Scientist: Which surface of the target does this antibody Fv cover?

Colleague: A mostly helical face of killer suppression protein HigA, from Burkholderiales, with arginines, acidic residues, alanines and methionines.

Scientist: The target sequence is: MGLEVAFRSKELRSTCESPAKAKRELGEGAAAALRRYLADLEAAETVAELVEMGLDFENCGSKVGLIRFGLSEGRHLYCEVNHQHVPMSGEAVDWSKVSRLKVIHIGGDL

The starting antibody is: VH: QVQLVQSGAEVKKPGASVKVSCKAFGYTFTKYFMHWVRQAPGQGLEWVGWIRISRGKTNYAQKFQGRVTMTRDTSISTAYMELSRLRSDDTAVYYCARHSMKEPHEFIWGQGTMVTVSS VL: DIQMTQSPSSVSASVGDRVTIACRASESILNYLNWYQQRPGKAPQLLIYAASKLESGVPSRFSGSGSGTDFTLTINSLQPEDFATYYCQQYLDYPLTFGGGTKLEIK

Predicted complex (target, then binder):
């Protein structure tokens, strides 16, 4: 099954699953980048594997387990860990045990 | 030197299965994806799917779902593609191609394996 | 799925000619486009990646242009070894898809 991606809302899901809606809402560049990231997420089984595969994401220091992927022109795909309890190794998230993410925002800075 | 060496040509009857192998040389086999792409005689190229070598996760094109199985044996650096319930329109050269997300444009191709399906 | 439409399907040309080949994606793929050359009985060989970047070892008479949905491969001053089939391929999303090919034949 691999890394599971859920959505905070029906609107976010619709944007991720409809290239036409993504293009309309985000513009061509950000929509294509979003599509690429979603394909990459499908290829991984844990978030740690994204790093192994050469993908970068940013930890958002405002919330434990909140990360973002750059789309274009200051816009990002924001995801949070979607486990009942965030897997931890000491004070850091244990990304090797994170297999569920939730898309919570697509757009400018939170 | 990075190289992919595929198994030899196969002739099969409709309804049979074929398993093509792709042996990798010259790189860390487990750090990459292996794609399979086919080309019918005189036709263009068609993506069959990929396997992530390290974990064995697969992604198949919709038209092959249920008929293709991709596997690997990391002890001998070899990837496999098995296609079942063969039809005459499965006649094609089947290529393996190494790929990584770090260099997403770069595919390193095997020499191809001709699979002929005929009565 | 992202459909790739390639034209023309064949071209007859002479050594020294300038040849252009077009590729159109059914939706934007930015610059996630490869151009391949394929000789009979051989695997495809990469010429151009990222729509316009020349692969190492490929002669400078090959060039690529375009972004979004419309792309062009140009061969300036055609050489005898350039008679082959050419394919575009998008690598933005799965399934990976290829143009139908353009066969370049000697006139």
């Amino acid at each position: 099954m691999g890394l599971e991606v859920a959505f905070r809302s029906k609107e976010l899901r619709s944007t991720c699953e409809s290239p036409a809606k993504a293009k309309r809402e985000l513009g061509e560049g950000a929509a294509a980048a979003l599509r690429r990231y979603l394909a990459d997420l499908e290829a991984a089984e844990t978030v740690a594997e994204l790093v192994e595969m050469g993908l970068d994401f940013e930890n958002c220091g405002s919330k434990v387990g909140l990360i973002r992927f750059g789309l274009s022109e200051g816009r990002h795909l924001y995801c949070e860990v979607n486990h009942q309890h965030v897997p931890m190794s000491g004070e850091a998230v244990d990304w090797s045990k994170v297999s569920r993410l939730k898309v919570i925002h697509i757009g400018g800075d939170l | 030197q990075v190289q992919l060496v595929q198994s030899g040509a196969e002739v099969k009857k409709p309804g049979a299965s074929v398993k093509v192998s792709c042996k990798a040389f010259g790189y860390t086999f487990t750090k990459y994806f292996m794609h399979w792409v086919r080309q019918a005689p005189g036709q263009g190229l068609e993506w069959v799917g990929w396997i992530r070598i390290s974990r064995g996760k697969t992604n198949y094109a919709q038209k092959f779902q249920g008929r293709v199985t991709m596997t690997r044996d990391t002890s001998i650096s070899t990837a496999y593609m098995e296609l079942s319930r063969l039809r005459s329109d499965d006649t094609a050269v089947y290529y393996c191609a190494r790929h990584s997300m770090k260099e997403p444009h770069e595919f390193i191709w095997g020499q191809g394996t001709m699979v002929t399906v005929s009565s | 799925d992202i459909q790739m439409t390639q034209s023309p399907s064949s071209v007859s040309a002479s050594v020294g000619d300038r040849v252009t080949i077009a590729c159109r994606a059914s939706e934007s793929i930015l610059n996630y486009l490869n151009w391949y050359q394929q000789r009979p009985g051989k695997a495809p060989q990469l010429l151009i990646y990222a729509a316009s970047k020349l692969e190492s070892g490929v002669p400078s008479r090959f060039s690529g242009s375009g972004s979004g949905t419309d792309f062009t491969l140009t061969i300036n001053s055609l050489q005898p070894e350039d008679f082959a089939t050419y394919y575009c391929q998008q690598y933005l999303d799965y399934p990976l898809t290829f143009g139908g090919g353009t066969k370049l034949e000697i006139k």

Colleague: The structures and every effect described come from comparing computer predictions of the complex, not from measurement. H: and L: mark the antibody's heavy and light chains, numbered sequentially rather than by an antibody scheme. Unprefixed residues are the target's. Each variant is made from, and compared with, the incumbent, the best design so far.

Scientist: What does L:tyrosine 91 to glycine do, in CDR-L3?

Colleague: It is predicted to bind far better and becomes the incumbent. This position hydrogen-bonds to Arg36 through its backbone, so glycine keeps the bond. Elsewhere, H:Arg52 gains a hydrogen bond to the Ala43 backbone and H:Ser54 to Glu45, while the losses include the salt bridge from H:Arg55 to Glu49. Removing the ring may let the antibody settle differently.

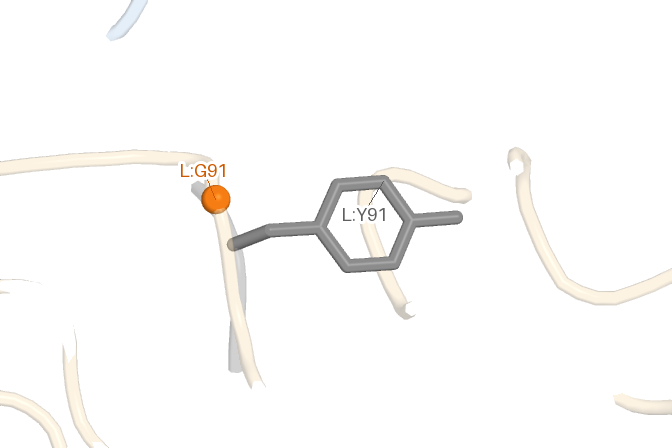
L:tyrosine 91 to glycine, with the old side chain gray and the new orange; target residues, blue in these close-ups, are too distant to appear here. These views use one predicted model apiece and draw its polar contacts as dashes; some don't hold up in repeat predictions, and the text doesn't count them.

Scientist: And H:arginine 52 to tyrosine, in CDR-H2?

Colleague: That ranks far lower. Arginine bonds to the Ala43 backbone, lies against Glu45 and forms a salt bridge with Glu49. The variant cannot be placed reliably on the target, plausibly because a neutral ring cannot replace that charge pairing.

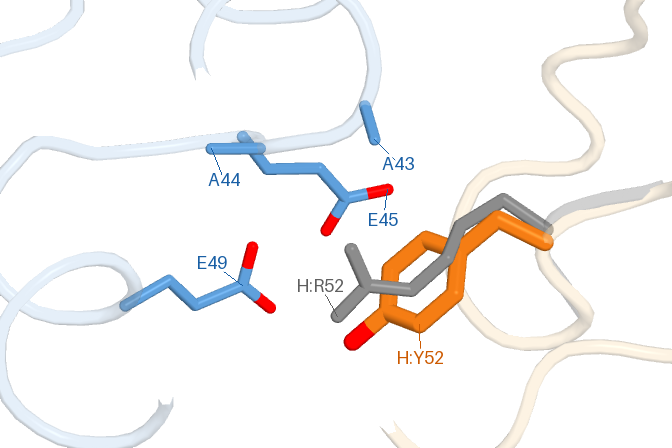
H:tyrosine 52 replacing arginine, overlaid on the earlier pose beside Ala43, Glu45 and Glu49.

Scientist: What about H:arginine 52 to asparagine, H:lysine 102 to asparagine and L:tyrosine 94 to valine together?

Colleague: Predicted binding is much weaker, and no dependable complex emerges. Besides the arginine's network, the mutations put at risk the contacts of H:Lys102 with Glu52 and L:Tyr94 with Ala39. Their separate effects cannot be untangled.

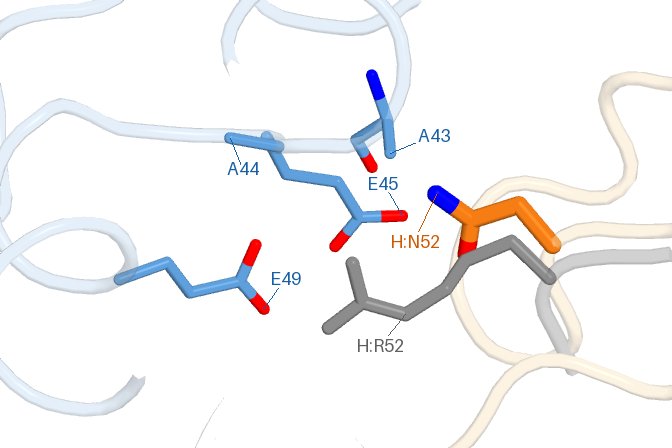
H:arginine 52 to asparagine, overlaid on the earlier pose near Ala43, Glu45 and Glu49.

Scientist: How does L:leucine 92 to glutamine fare, in CDR-L3?

Colleague: It comes out far behind in the prediction. Leucine rests against Ala32, Arg35 and Arg36. Glutamine keeps the Arg36 contacts and adds a hydrogen bond to the Ala32 backbone, but loses the other packing, and H:Met101 leaves Ala43 and Ala44. The new bond apparently does not repay the lost nonpolar contact.

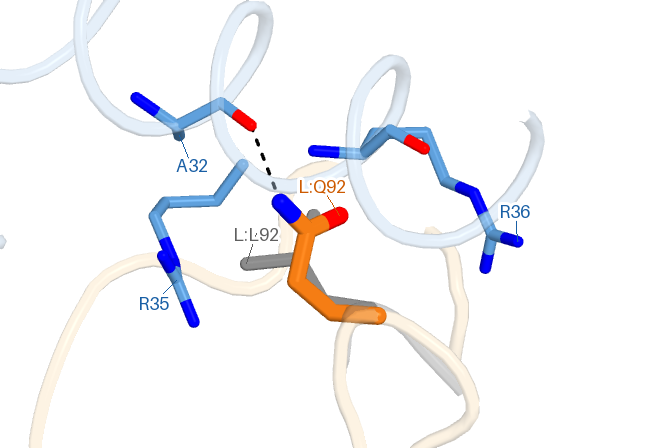
L:leucine 92 to glutamine, with Ala32, Arg35 and Arg36.

Scientist: And L:glutamate 27 to arginine, in CDR-L1?

Colleague: It is predicted to bind far worse. Glutamate forms salt bridges with Lys23 and Arg35, whereas the variant has no trustworthy placement. Reversing the charge probably turns attraction into repulsion.

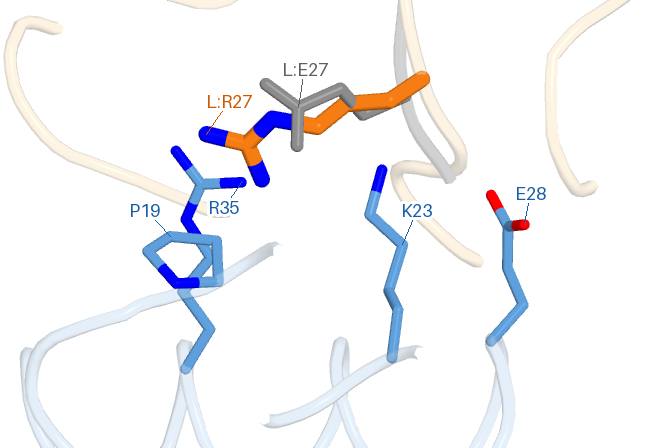
L:glutamate 27 to arginine, superimposed on the earlier pose near Lys23, Glu28 and Arg35.

Scientist: In CDR-H3, what follows from H:methionine 101 to asparagine?

Colleague: The variant ranks much lower, and its position on the target is uncertain. Methionine lies against Asp40, Ala43, Ala44 and Met53, a largely nonpolar patch that a short, polar amide probably suits poorly.

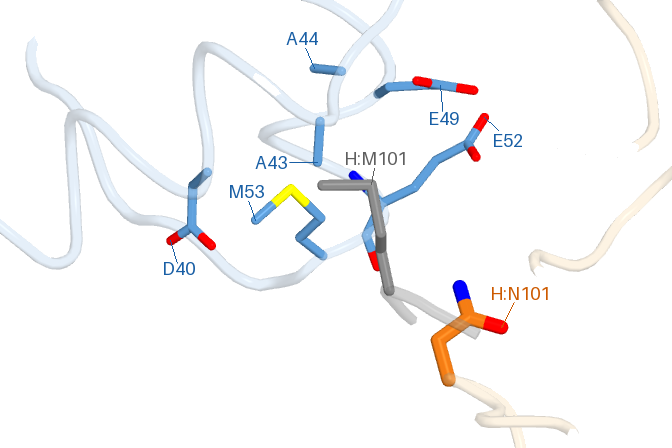
H:methionine 101 to asparagine, overlaid on the earlier pose near Asp40, Ala43, Ala44 and Met53.

Scientist: And H:methionine 101 to leucine?

Colleague: Predicted binding is stronger, making this the incumbent. Leucine keeps Met53 and trades methionine's other contacts for Glu49, while H:Arg52 gains a salt bridge with Glu45. Taken with asparagine, this suggests that hydrophobic character matters here more than keeping each original contact.

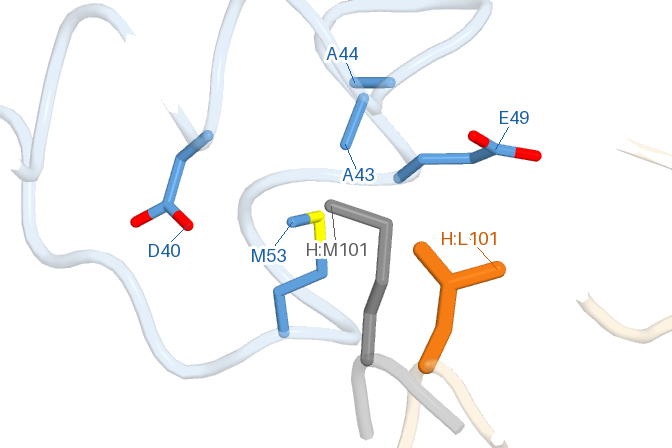
H:methionine 101 to leucine, among Asp40, Ala43, Glu49 and Met53.

Scientist: Next door, what does H:lysine 102 to arginine do?

Colleague: It falls far behind in the prediction, despite keeping the charge. Lysine rests against Glu52, but arginine only grazes it, and H:Arg52 loses its bridge with Glu45. The bulkier tip may disturb the fit nearby.

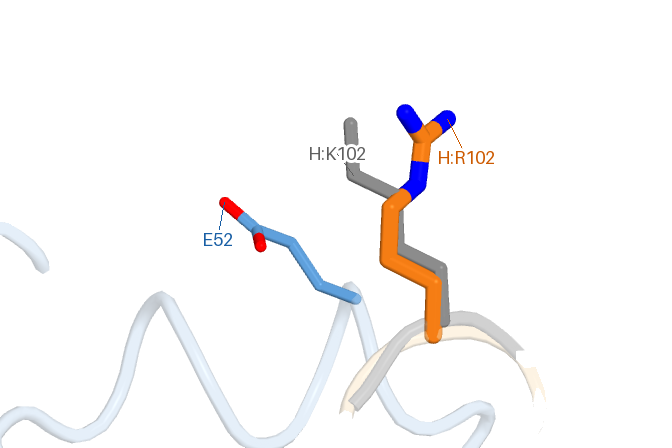
H:lysine 102 to arginine, beside Glu52.

Scientist: How about H:histidine 99 to glutamine, L:aspartate 93 to leucine and L:proline 95 to aspartate, in the CDR3 loops?

Colleague: That variant comes out ahead in the prediction, and all three mutations pass into the incumbent. L:Leu93 gives up aspartate's salt bridge with Arg35 but still lies against it. Neither of the other positions contacts the target steadily, before or after. Meanwhile L:Tyr94 gains hydrogen bonds to Arg36 and Asp40, and H:Lys31 a salt bridge with Glu52, though L:Leu92 leaves Arg35. The benefit may come from repositioned neighbours, but no single mutation can take the credit.

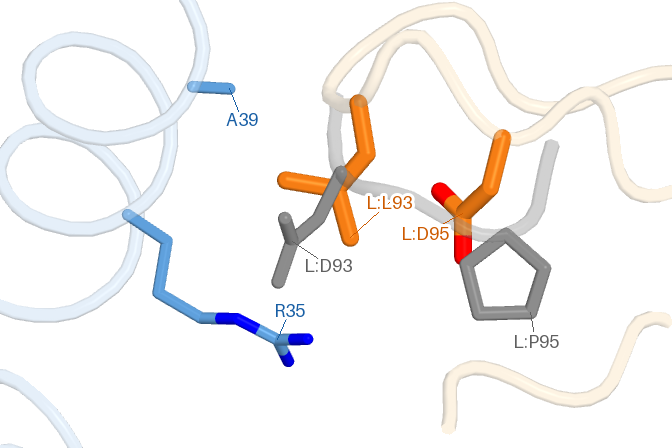
L:aspartate 93 to leucine and L:proline 95 to aspartate, with Arg35 and Ala39.

Scientist: What of L:glutamate 27 to alanine, L:tyrosine 32 to aspartate and L:tyrosine 94 to histidine?

Colleague: Together they rank far lower, without a reliable bound arrangement. In the incumbent, L:Glu27 pairs with Arg35, L:Tyr32 leans on Arg36, and L:Tyr94 adds packing against Ala39, Asp40, Ala43 and Met53 to its hydrogen bonds. Disturbing any of these could contribute.

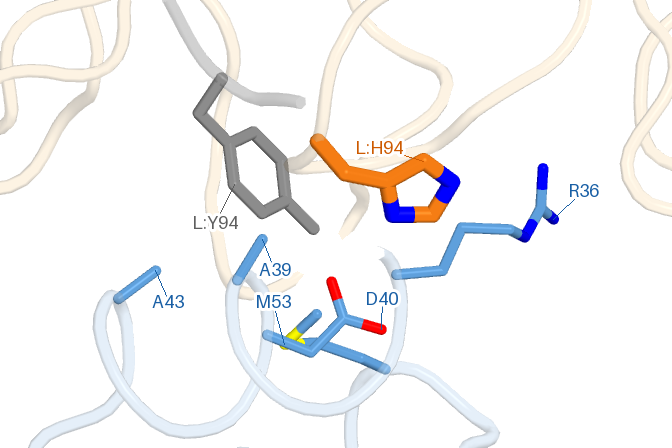
L:tyrosine 94 to histidine, with Arg36, Asp40, Ala43 and Met53.

Scientist: And L:leucine 30 to phenylalanine, in CDR-L1?

Colleague: Predicted binding is far weaker. Leucine sits against Ala32, which phenylalanine hardly contacts. The rigid ring may fit the helix poorly, though this small contact change does not explain so large a drop.

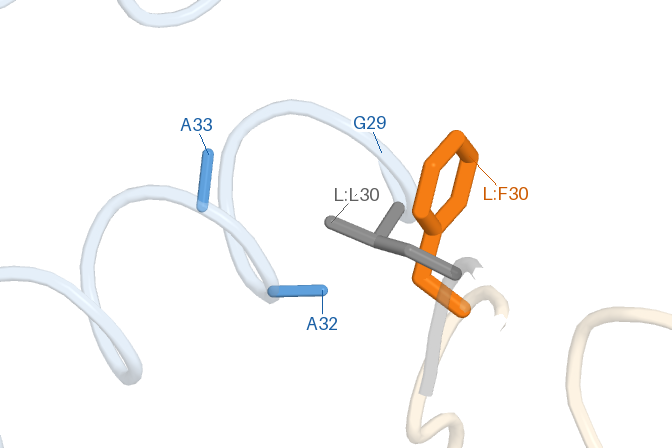
L:leucine 30 to phenylalanine, near Gly29, Ala32 and Ala33.

Scientist: What happens with H:lysine 102 to serine?

Colleague: It ranks about level, so the incumbent stays. By now lysine only brushes Glu52, and serine does likewise. A positive charge seems dispensable here.

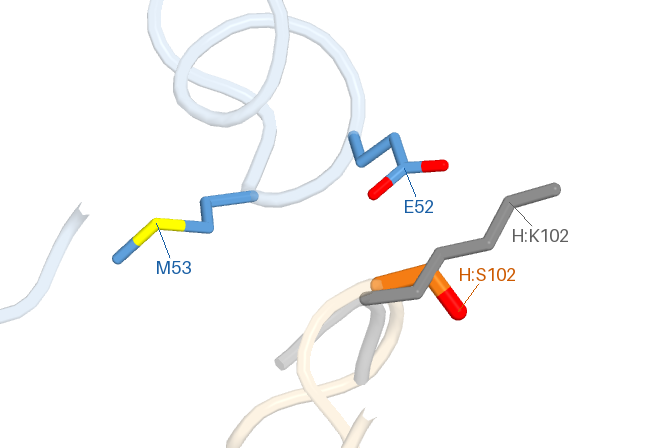
H:lysine 102 to serine, beside Glu52 and Met53.

Scientist: And H:lysine 102 to arginine with L:glycine 91 to asparagine and L:tyrosine 94 to leucine?

Colleague: This variant is predicted to bind much worse. H:Arg102 reaches Gly54 and the Val51 backbone, and L:Asn91 retains the backbone bond to Arg36. But L:Leu94 lacks tyrosine's hydrogen bonds and only skims Asp40 and Ala43. H:Lys31, H:Arg52 and H:Ser54 also lose polar contacts, although H:Phe33 and H:Arg55 gain contacts. Losing the tyrosine is a plausible cause, but it is not isolated.

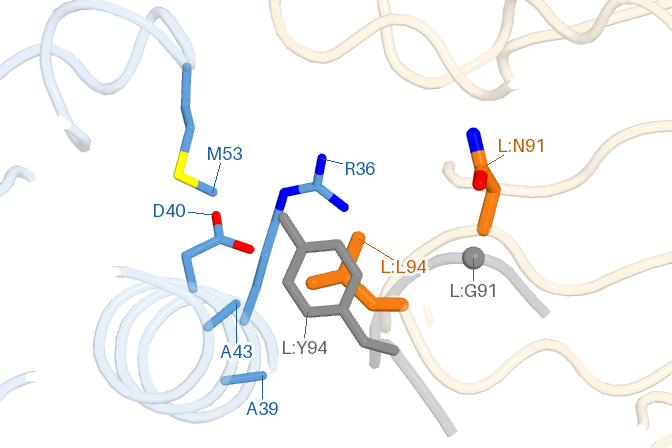
L:tyrosine 94 to leucine and L:glycine 91 to asparagine, with Arg36, Asp40 and Ala43.

Scientist: What does H:serine 54 to glycine do, in CDR-H2?

Colleague: Predicted binding is about the same, and the incumbent keeps serine. Its hydrogen bond to Glu45 gives way to a faint contact, so that bond appears to contribute little.

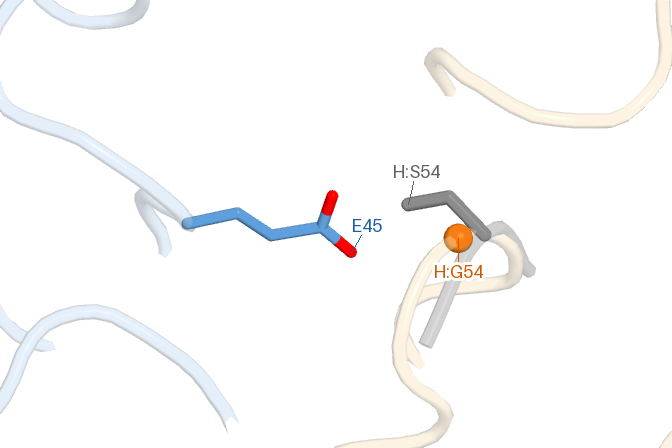
H:serine 54 to glycine, beside Glu45.

Scientist: And H:serine 54 to alanine, L:leucine 30 to phenylalanine and L:leucine 92 to phenylalanine?

Colleague: The combination ranks lower. H:Ala54 loses the Glu45 bond, L:Phe30 keeps the Ala32 contact, and L:Phe92 holds Arg36 while adding Ala32 and Arg35. However, H:Arg55 loses its salt bridge with Glu45, L:Ile2 leaves Arg35, and L:Ser28 leaves Glu28. The rings may gain contact at their neighbours' expense.

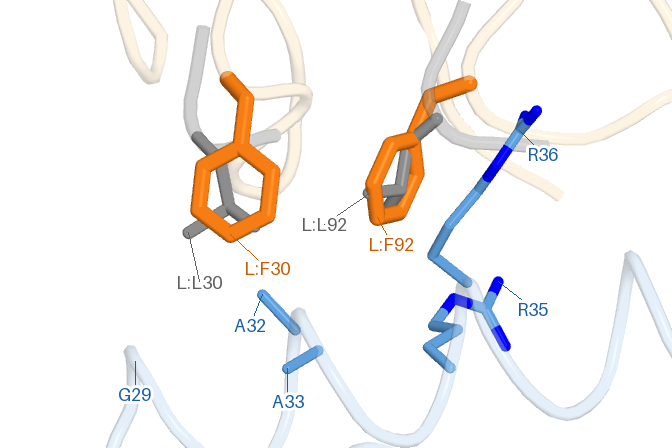
L:leucine 92 to phenylalanine and L:leucine 30 to phenylalanine, near Ala32, Arg35 and Arg36.

Scientist: Which design stands highest overall?

Colleague: The incumbent carrying L:Gly91, L:Leu93, L:Asp95, H:Gln99 and H:Leu101. It is predicted to bind far better than the start, with a confidently modelled interface.

Its sequence is: VH: QVQLVQSGAEVKKPGASVKVSCKAFGYTFTKYFMHWVRQAPGQGLEWVGWIRISRGKTNYAQKFQGRVTMTRDTSISTAYMELSRLRSDDTAVYYCARQSLKEPHEFIWGQGTMVTVSS VL: DIQMTQSPSSVSASVGDRVTIACRASESILNYLNWYQQRPGKAPQLLIYAASKLESGVPSRFSGSGSGTDFTLTINSLQPEDFATYYCQQGLLYDLTFGGGTKLEIK

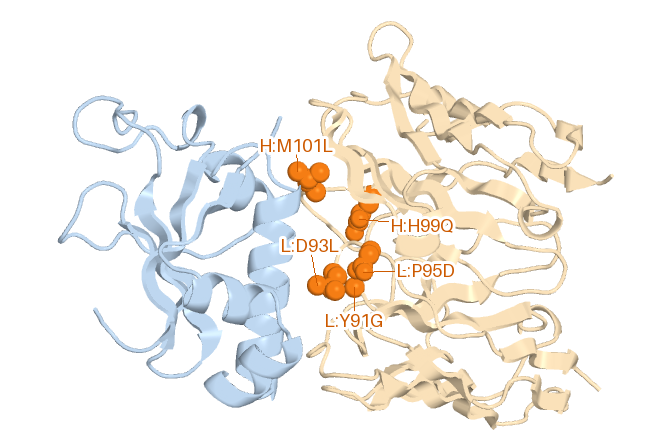
The final complex, with the target pale blue, the antibody pale orange and side chains that differ from the start as orange spheres.

Scientist: So what does this target want from a binder?

Colleague: The predictions favor complementary charges: H:Arg52, H:Arg55 and H:Lys31 facing Glu49, Glu45 and Glu52, and L:Glu27 facing Arg35. Between them, they favor L:Tyr94, which both packs and hydrogen-bonds around Arg36 and Asp40, while H:Phe33 and H:Trp50 cover Ala43. Leucine suits H:101, L:30 and L:92, and glycine suits L:91, where the backbone makes the contact. The side chains of H:Ser54 and H:Lys102 can shrink with little effect.

The predictions argue against removing the charge at H:52 or reversing it at L:27, and against polar amides at H:101 or L:92, phenylalanine at L:30 and arginine at H:102.